# Editing a minibinder against SoxS

A tryptophan on a helix, just past a cysteine-bearing loop, is the most distinctive residue of this site on regulatory protein SoxS from Hyphomicrobium. Everything said here about structures and binding outcomes comes from computation, not measurement.

Target sequence: MLLPVLLPVRSADAAEVLMFVRPGCSWCELWRKEIGPIYPKTPEGRLAPLHELDIGSAPATLKLKSPLVYTPTFVVVSENQEVGRVTGYPGPDFFWSLLSRVLLDVPRDEP

Starting binder: ESAEDLERELEKAYREFLKVMEEFHREQDAASSGRSGNREEIRKLEKRLEKLRKRLQKLYKRYAARSGAADADDDG

Structure prediction before any mutation:
């Protein structure tokens, strides 16, 4: 009897957000203070869970549309491919607007 | 009509914010790599980014008020 190891049937998370940071990034710290605590509780955060990565540690399998230059940069990823990104942190309200706009391009139609 | 103008202005301001952010990071990287960084330039860029961020928030709030008030069936 093979039990799936505590595997919920993930809809293969339609997307995730990779937040690229670096040490000493004050705008990254501001995002963490203003958005970080609430992010996982929002519809956007549930649709696309966020993971922080150092800007120098982008996975080799990740297909980016352009180089990572700025921090923070929020890359929306689906199937190891960039759907779009939010570059910088332009403030809380506009951040959500930009992120929601990118999330519309996620191919999250039913499998 | 203001919603379309606000959206266009918001995008223009965001592009400027990104342009200044690029310059800011470039100056920071130069300072970190041991070149004589332009500390005054970094501070000026940081202040400019803060002003642009505040402008973006104000523009977005005006845009959202225009669009949010039509939460029901404004444009279809």
């Amino acid at each position: 009897m093979l039990l799936p190891v505590l595997l919920p049937v993930r809809s293969a998370d339609a997307a995730e957000v990779l937040m690229f940071v670096r040490p000493g990034c004050s705008w990254c710290e501001l995002w963490r203070k203003e958005i970080g605590p609430i992010y996982p509780k929002t519809p956007e955060g549930r649709l696309a869970p966020l993971h922080e990565l150092d800007i120098g540690s982008a996975p080799a399998t990740l297909k980016l549309k352009s180089p990572l230059v700025y921090t923070p940069t929020f890359v929306v990823v689906s199937e190891n491919q960039e759907v779009g990104r939010v570059t910088g942190y332009p403030g809380p309200d506009f951040f959500w607007s930009l992120l929601s706009r990118v999330l519309l391009d996620v191919p999250r139609d039913e499998p | 009509e203001s919603a379309e103008d606000l959206e266009r202005e918001l995008e223009k301001a965001y592009r400027e914010f990104l342009k200044v952010m690029e310059e800011f990071h470039r100056e920071q990287d130069a300072a970190s790599s041991g070149r004589s960084g332009n500390r005054e330039e970094i501070r000026k860029l940081e202040k400019r980014l803060e002003k642009l961020r505040k402008r973006l928030q104000k523009l977005y709030k005006r845009y959202a008020a225009r669009s949010g008030a039509a939460d029901a069936d404004d444009d279809g």

The binder lays two helices across the site. On helix 1, Y14 and F17 lie against the target's T87 to P90 stretch, while H25 hydrogen bonds to target T71. On helix 2, L49 and R53 meet the target's tryptophan, W27, while L56 and Y60 meet target F94. Each mutant is compared with the parent sequence, meaning the best design so far.

## L10Y

Q: Binder L10, on helix 1, rests against target F94. What happens with tyrosine here?

A: Computed binding goes down sharply. The mutant cannot be placed reliably on the target, perhaps because a larger, polar-tipped ring does not fit the leucine's space. L10 stays.

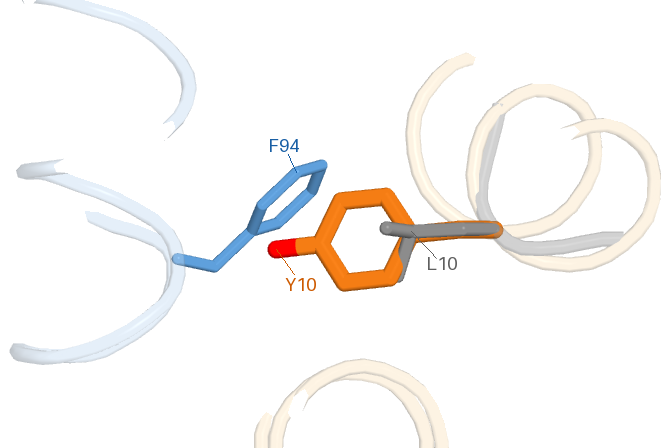
L10Y laid onto the parent's pose near target F94, with the old side chain gray, the new one orange and the target blue. Dashes in these pictures mark polar contacts in a single prediction; only those that persist from model to model count as bonds in the text.

## F17V

Q: Binder F17, on helix 1, covers target G88, Y89 and P90. How does valine compare?

A: It is disfavored by the calculation, and no dependable binding arrangement emerges. A short, branched side chain probably cannot cover this loop as a ring does. F17 stays.

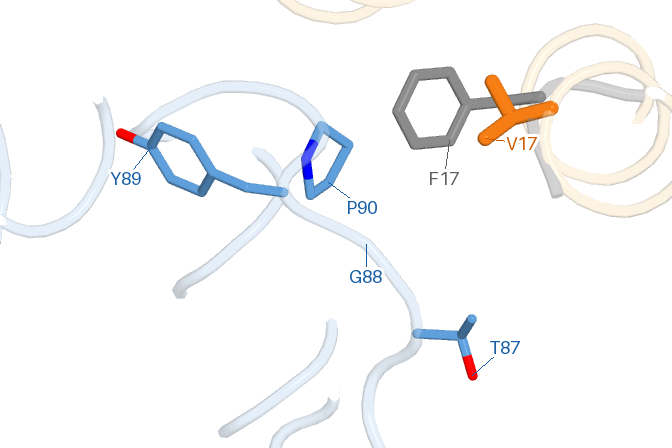
F17V beside target T87, G88, Y89 and P90.

## Y60T

Q: Binder Y60, on helix 2, contacts target D93, F94 and S97. What does threonine do?

A: The score is about level, and the parent sequence stands. T60 still reaches target D93 and F94, suggesting that the lost S97 contact contributes little.

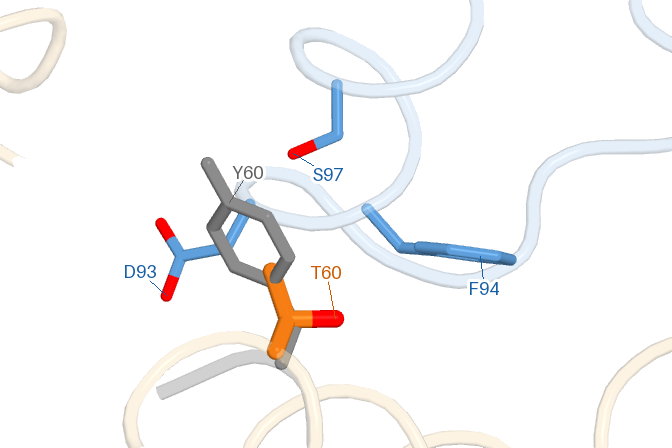
Y60T beside target D93, F94 and S97.

## E11F

Q: Binder E11, on helix 1, has no lasting contact with the target. What follows from phenylalanine here?

A: The predicted effect is positive. F11 lies against target F94, L98 and R101, probably extending the buried nonpolar surface. E11F joins the parent sequence.

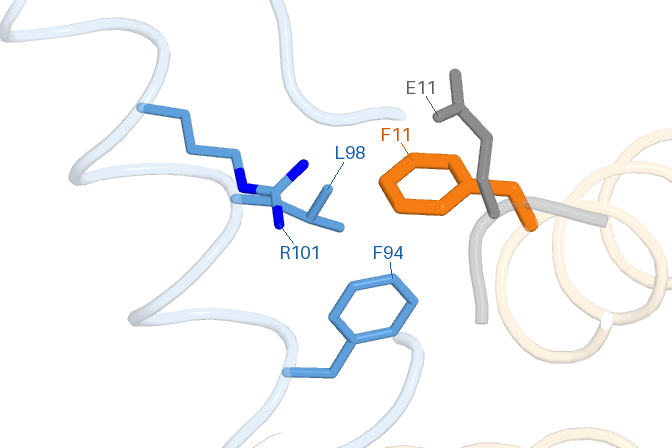
E11F beside target F94, L98 and R101.

## Y63I

Q: Binder Y63, on helix 2, also lacks a lasting target contact. How does isoleucine fare?

A: It is far inferior by the score, and the binder's placement becomes uncertain. Interface contacts do not explain this, though the tyrosine may support the binder's own fold. Y63 stays.

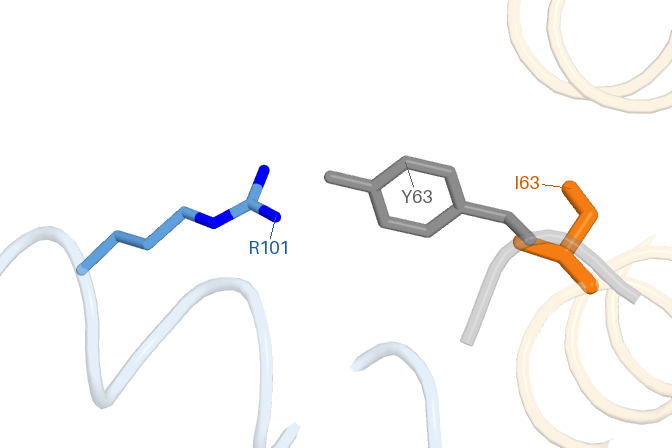
Y63I near target R101.

## L49W

Q: Binder L49, on helix 2, leans on target W27. What does tryptophan change?

A: The edit is expected to hurt. W49 still meets target W27, and binder H25 gains a hydrogen bond to the target's V69 backbone. However, binder F11, Y14 and F17 lose contact with target F94, P90 and Y89, respectively. The extra bulk may shift the whole binder. L49 stays.

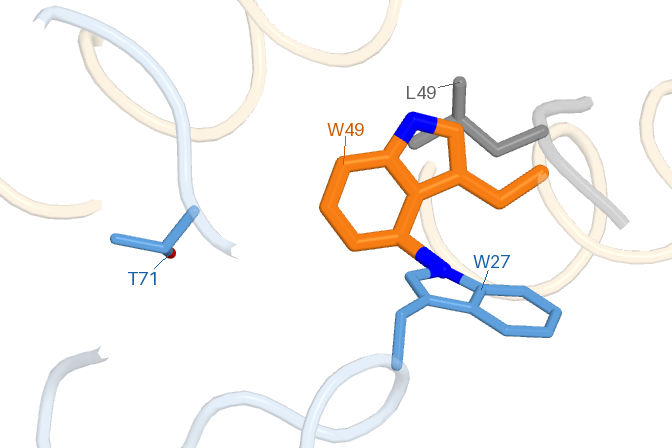
L49W with target W27 and T71.

## F11D

Q: Binder F11 now touches target F94, L98 and R101. What if it becomes aspartate?

A: Computed binding goes down. Like the original glutamate, D11 makes no consistent contact, which suggests that this largely nonpolar patch suits a ring more than an acid, despite the nearby arginine. F11 stays.

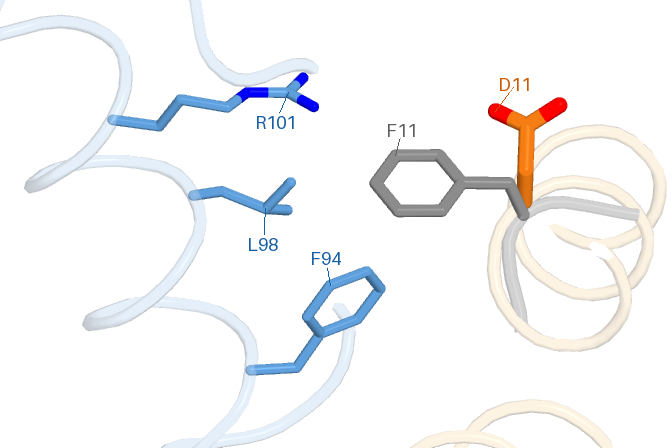
F11D beside target F94, L98 and R101.

## E22R, H25N, Q28E and Y60F

Q: On binder helix 1, E22 and H25 touch target Y70, H25 hydrogen bonds to the target's T71 backbone, and Q28 grazes target R22. On helix 2, Y60 meets target D93, F94 and S97. What do E22R, H25N, Q28E and Y60F do together?

A: The combination is strongly favored by the calculation and becomes the parent sequence. Binder R22 and F60 keep their predecessors' contacts, and N25 keeps the backbone bond but leaves target Y70. E28 hydrogen bonds to both the backbone and side chain of target S26.

Binder F17, M21 and F24 also gain contact with target W27, while binder M21, R53 and Q57 lose target G88, P90 and G91, respectively. The new bonds and fuller cover of W27 may explain the gain, but no single edit can be credited.

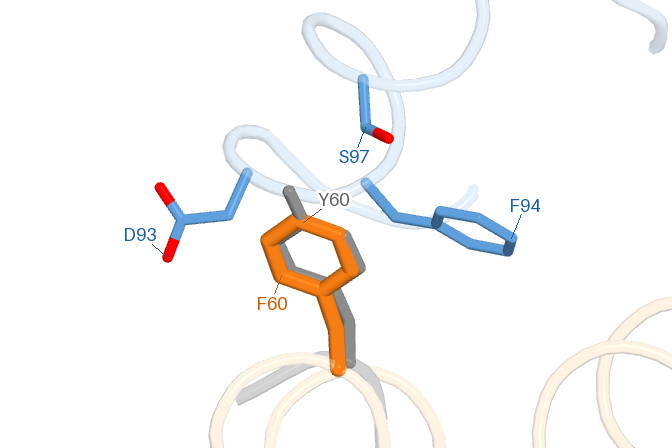
Y60F beside target D93, F94 and S97.

## E46N

Q: Binder E46, on helix 2, only brushes target S26. What is the effect of asparagine?

A: This mutant is superior by the score. N46 hydrogen bonds to target W27, and binder N25 gains a bond to the side chain of target T71. The shorter, neutral amide may sit more comfortably by the tryptophan's ring NH. E46N is carried forward.

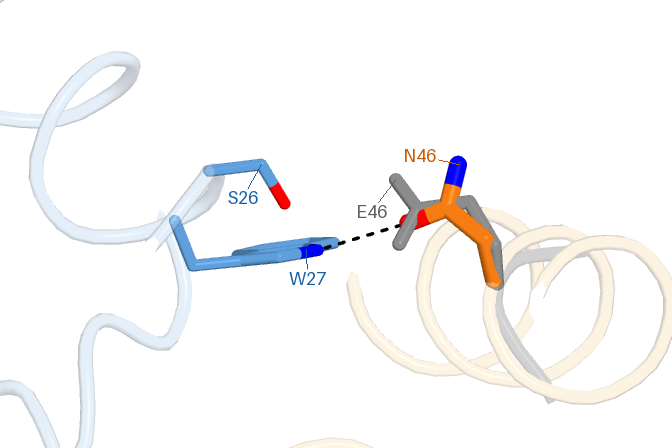
E46N beside target S26 and W27.

## F17N, R22L, L56I and F60L

Q: Binder F17 touches target W27, Y89 and P90, and binder R22 touches target V69 and Y70. On helix 2, L56 meets target P90 and F94, and F60 meets target D93, F94 and S97. How do F17N, R22L, L56I and F60L fare together?

A: The predicted effect is strongly negative, and the complex has no reliable arrangement. Losing aromatic cover at position 17 is a plausible cause, but the edits cannot be separated. None is kept.

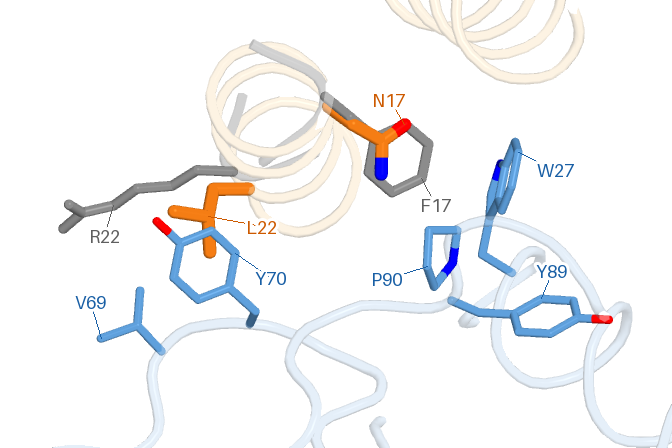
F17N and R22L laid onto the parent's pose, with target W27, V69, Y70, Y89 and P90.

## E28D

Q: Binder E28 sits against target C25 and S26 and hydrogen bonds to the serine. What happens with aspartate?

A: Computed binding goes down steeply. D28 holds no stable target contact. It has the same charge but is one carbon shorter, so reach appears to matter. E28 stays.

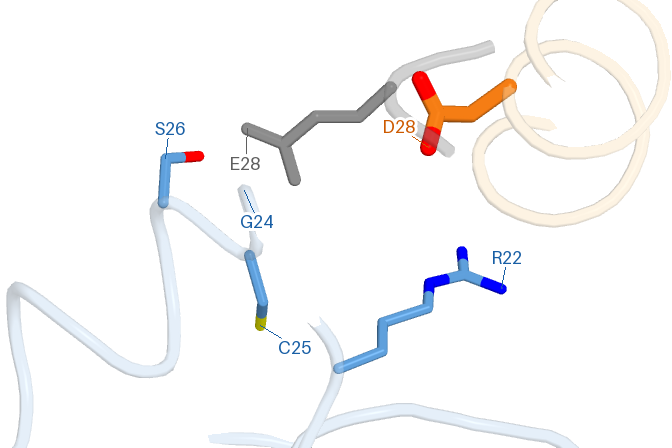
E28D with target R22, G24, C25 and S26.

## R53N

Q: Binder R53, on helix 2, touches target W27 and G91 and forms a salt bridge with target E34. How does asparagine compare?

A: The calculation finds little difference. N53 keeps target W27 and hydrogen bonds to the target's G91 backbone, while binder E28 loses some contact with target S26. The salt bridge seems replaceable, but the edit is not kept.

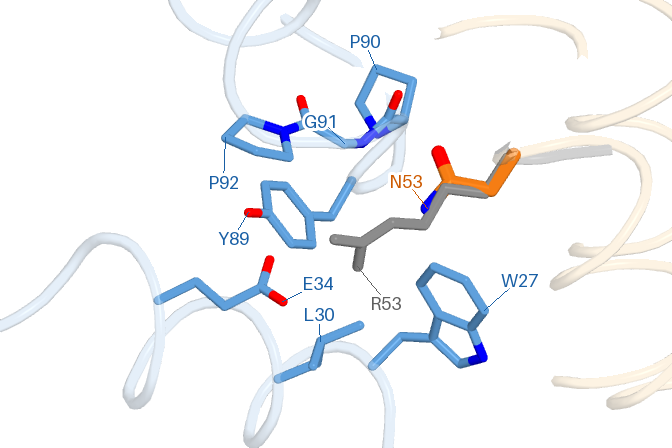
R53N with nearby target residues, including W27, E34 and G91.

## S32H

Q: Binder S32, on helix 1, hydrogen bonds to the backbone of target P23. What does histidine do?

A: The predicted effect is roughly neutral. H32 rests against target P23 and G24, perhaps trading a hydrogen bond for surface contact of similar worth. S32 stays.

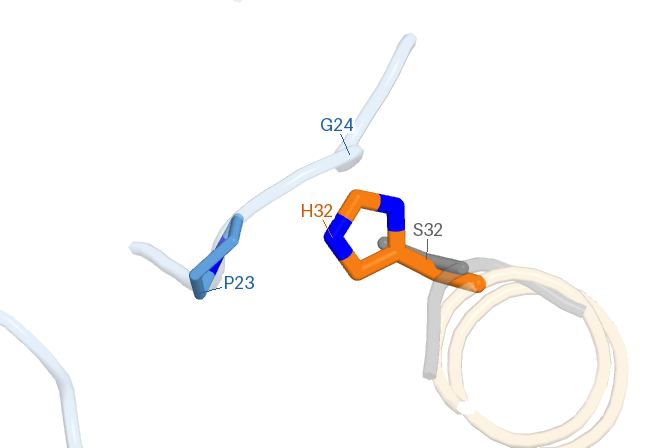
S32H beside target P23 and G24.

## R53Y

Q: What if binder R53, with its contacts to target W27, G91 and E34, becomes tyrosine?

A: Computed binding hardly moves. Y53 touches target W27, L30, Y89, P90 and G91 and hydrogen bonds to target E34. The wider contact brings no evident gain, suggesting a tolerant position. The parent sequence stands.

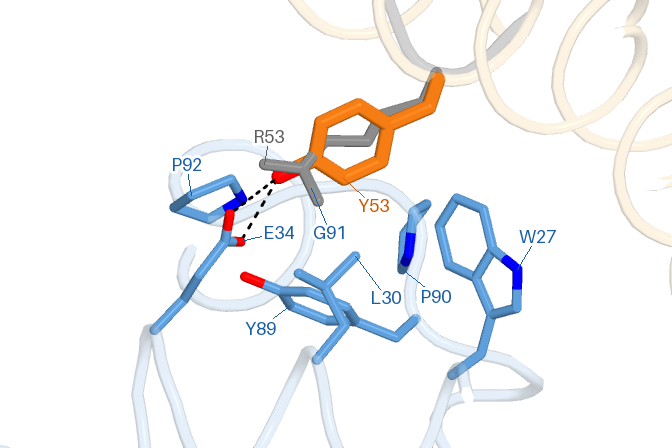
R53Y with target W27, L30, E34 and Y89 through P92.

## E28V

Q: Binder E28 contacts target C25 and hydrogen bonds to target S26. How does valine fare there?

A: It is heavily disfavored by the calculation. V28 makes no lasting contact, and binder N25 and N46 lose their hydrogen bonds to target T71 and W27, respectively. The glutamate's reach and polar tip probably steady this whole end of the interface. E28 stays.

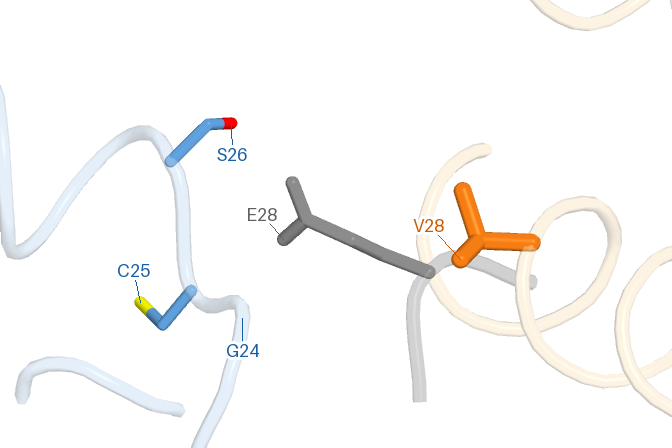
E28V beside target G24, C25 and S26.

## F17W

Q: Binder F17 lies against target W27, Y89 and P90. What changes with tryptophan?

A: The score is essentially unchanged. W17 keeps those contacts and adds target G88, so either ring seems able to cover this surface. F17 stays.

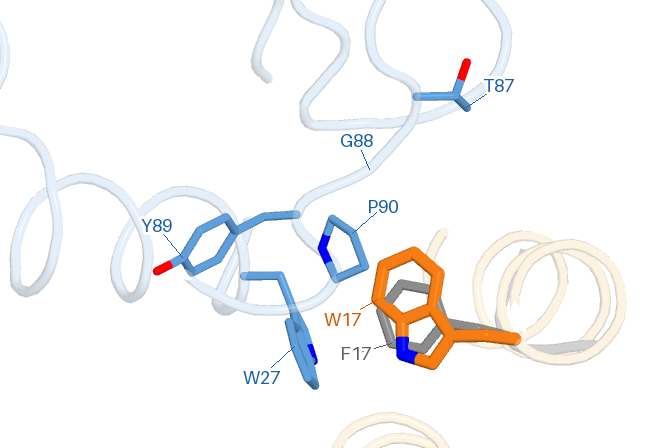
F17W with target W27 and T87 through P90.

## The design with E11F, E22R, H25N, Q28E, E46N and Y60F

The best design overall carries these edits and is far superior to the starting binder by the score.

Final sequence: ESAEDLERELFKAYREFLKVMREFNREEDAASSGRSGNREEIRKLNKRLEKLRKRLQKLFKRYAARSGAADADDDG

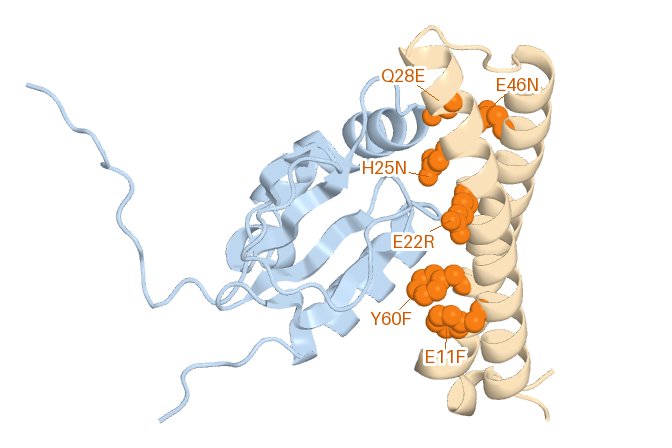
The final complex, with the target pale blue, the binder pale orange and side chains that differ from the start as orange spheres.

## What this target wants from a binder

The predictions favor nonpolar cover running from target F94 and L98 across P90 to W27. Binder L10, F11, Y14, L56 and F60 gather around target F94, while binder F17, M21, F24 and L49 surround target W27. Among the side chains tried, the calculation prefers leucine at binder positions 10 and 49, phenylalanine at 11, and an aromatic ring at 17.

It also favors well-placed polar groups: glutamate at binder position 28 to reach target S26, and asparagine at 46 to bond with target W27. Binder N25 bonds to target T71, although its contribution is not tested alone. Binder positions 32, 53 and 60 tolerate the single edits tried.

The predictions argue against large rings at binder positions 10 and 49, acids at 11, and shorter side chains at 17 or 28. They also favor keeping binder Y63, a reminder that a residue without a lasting target contact is not always free to change.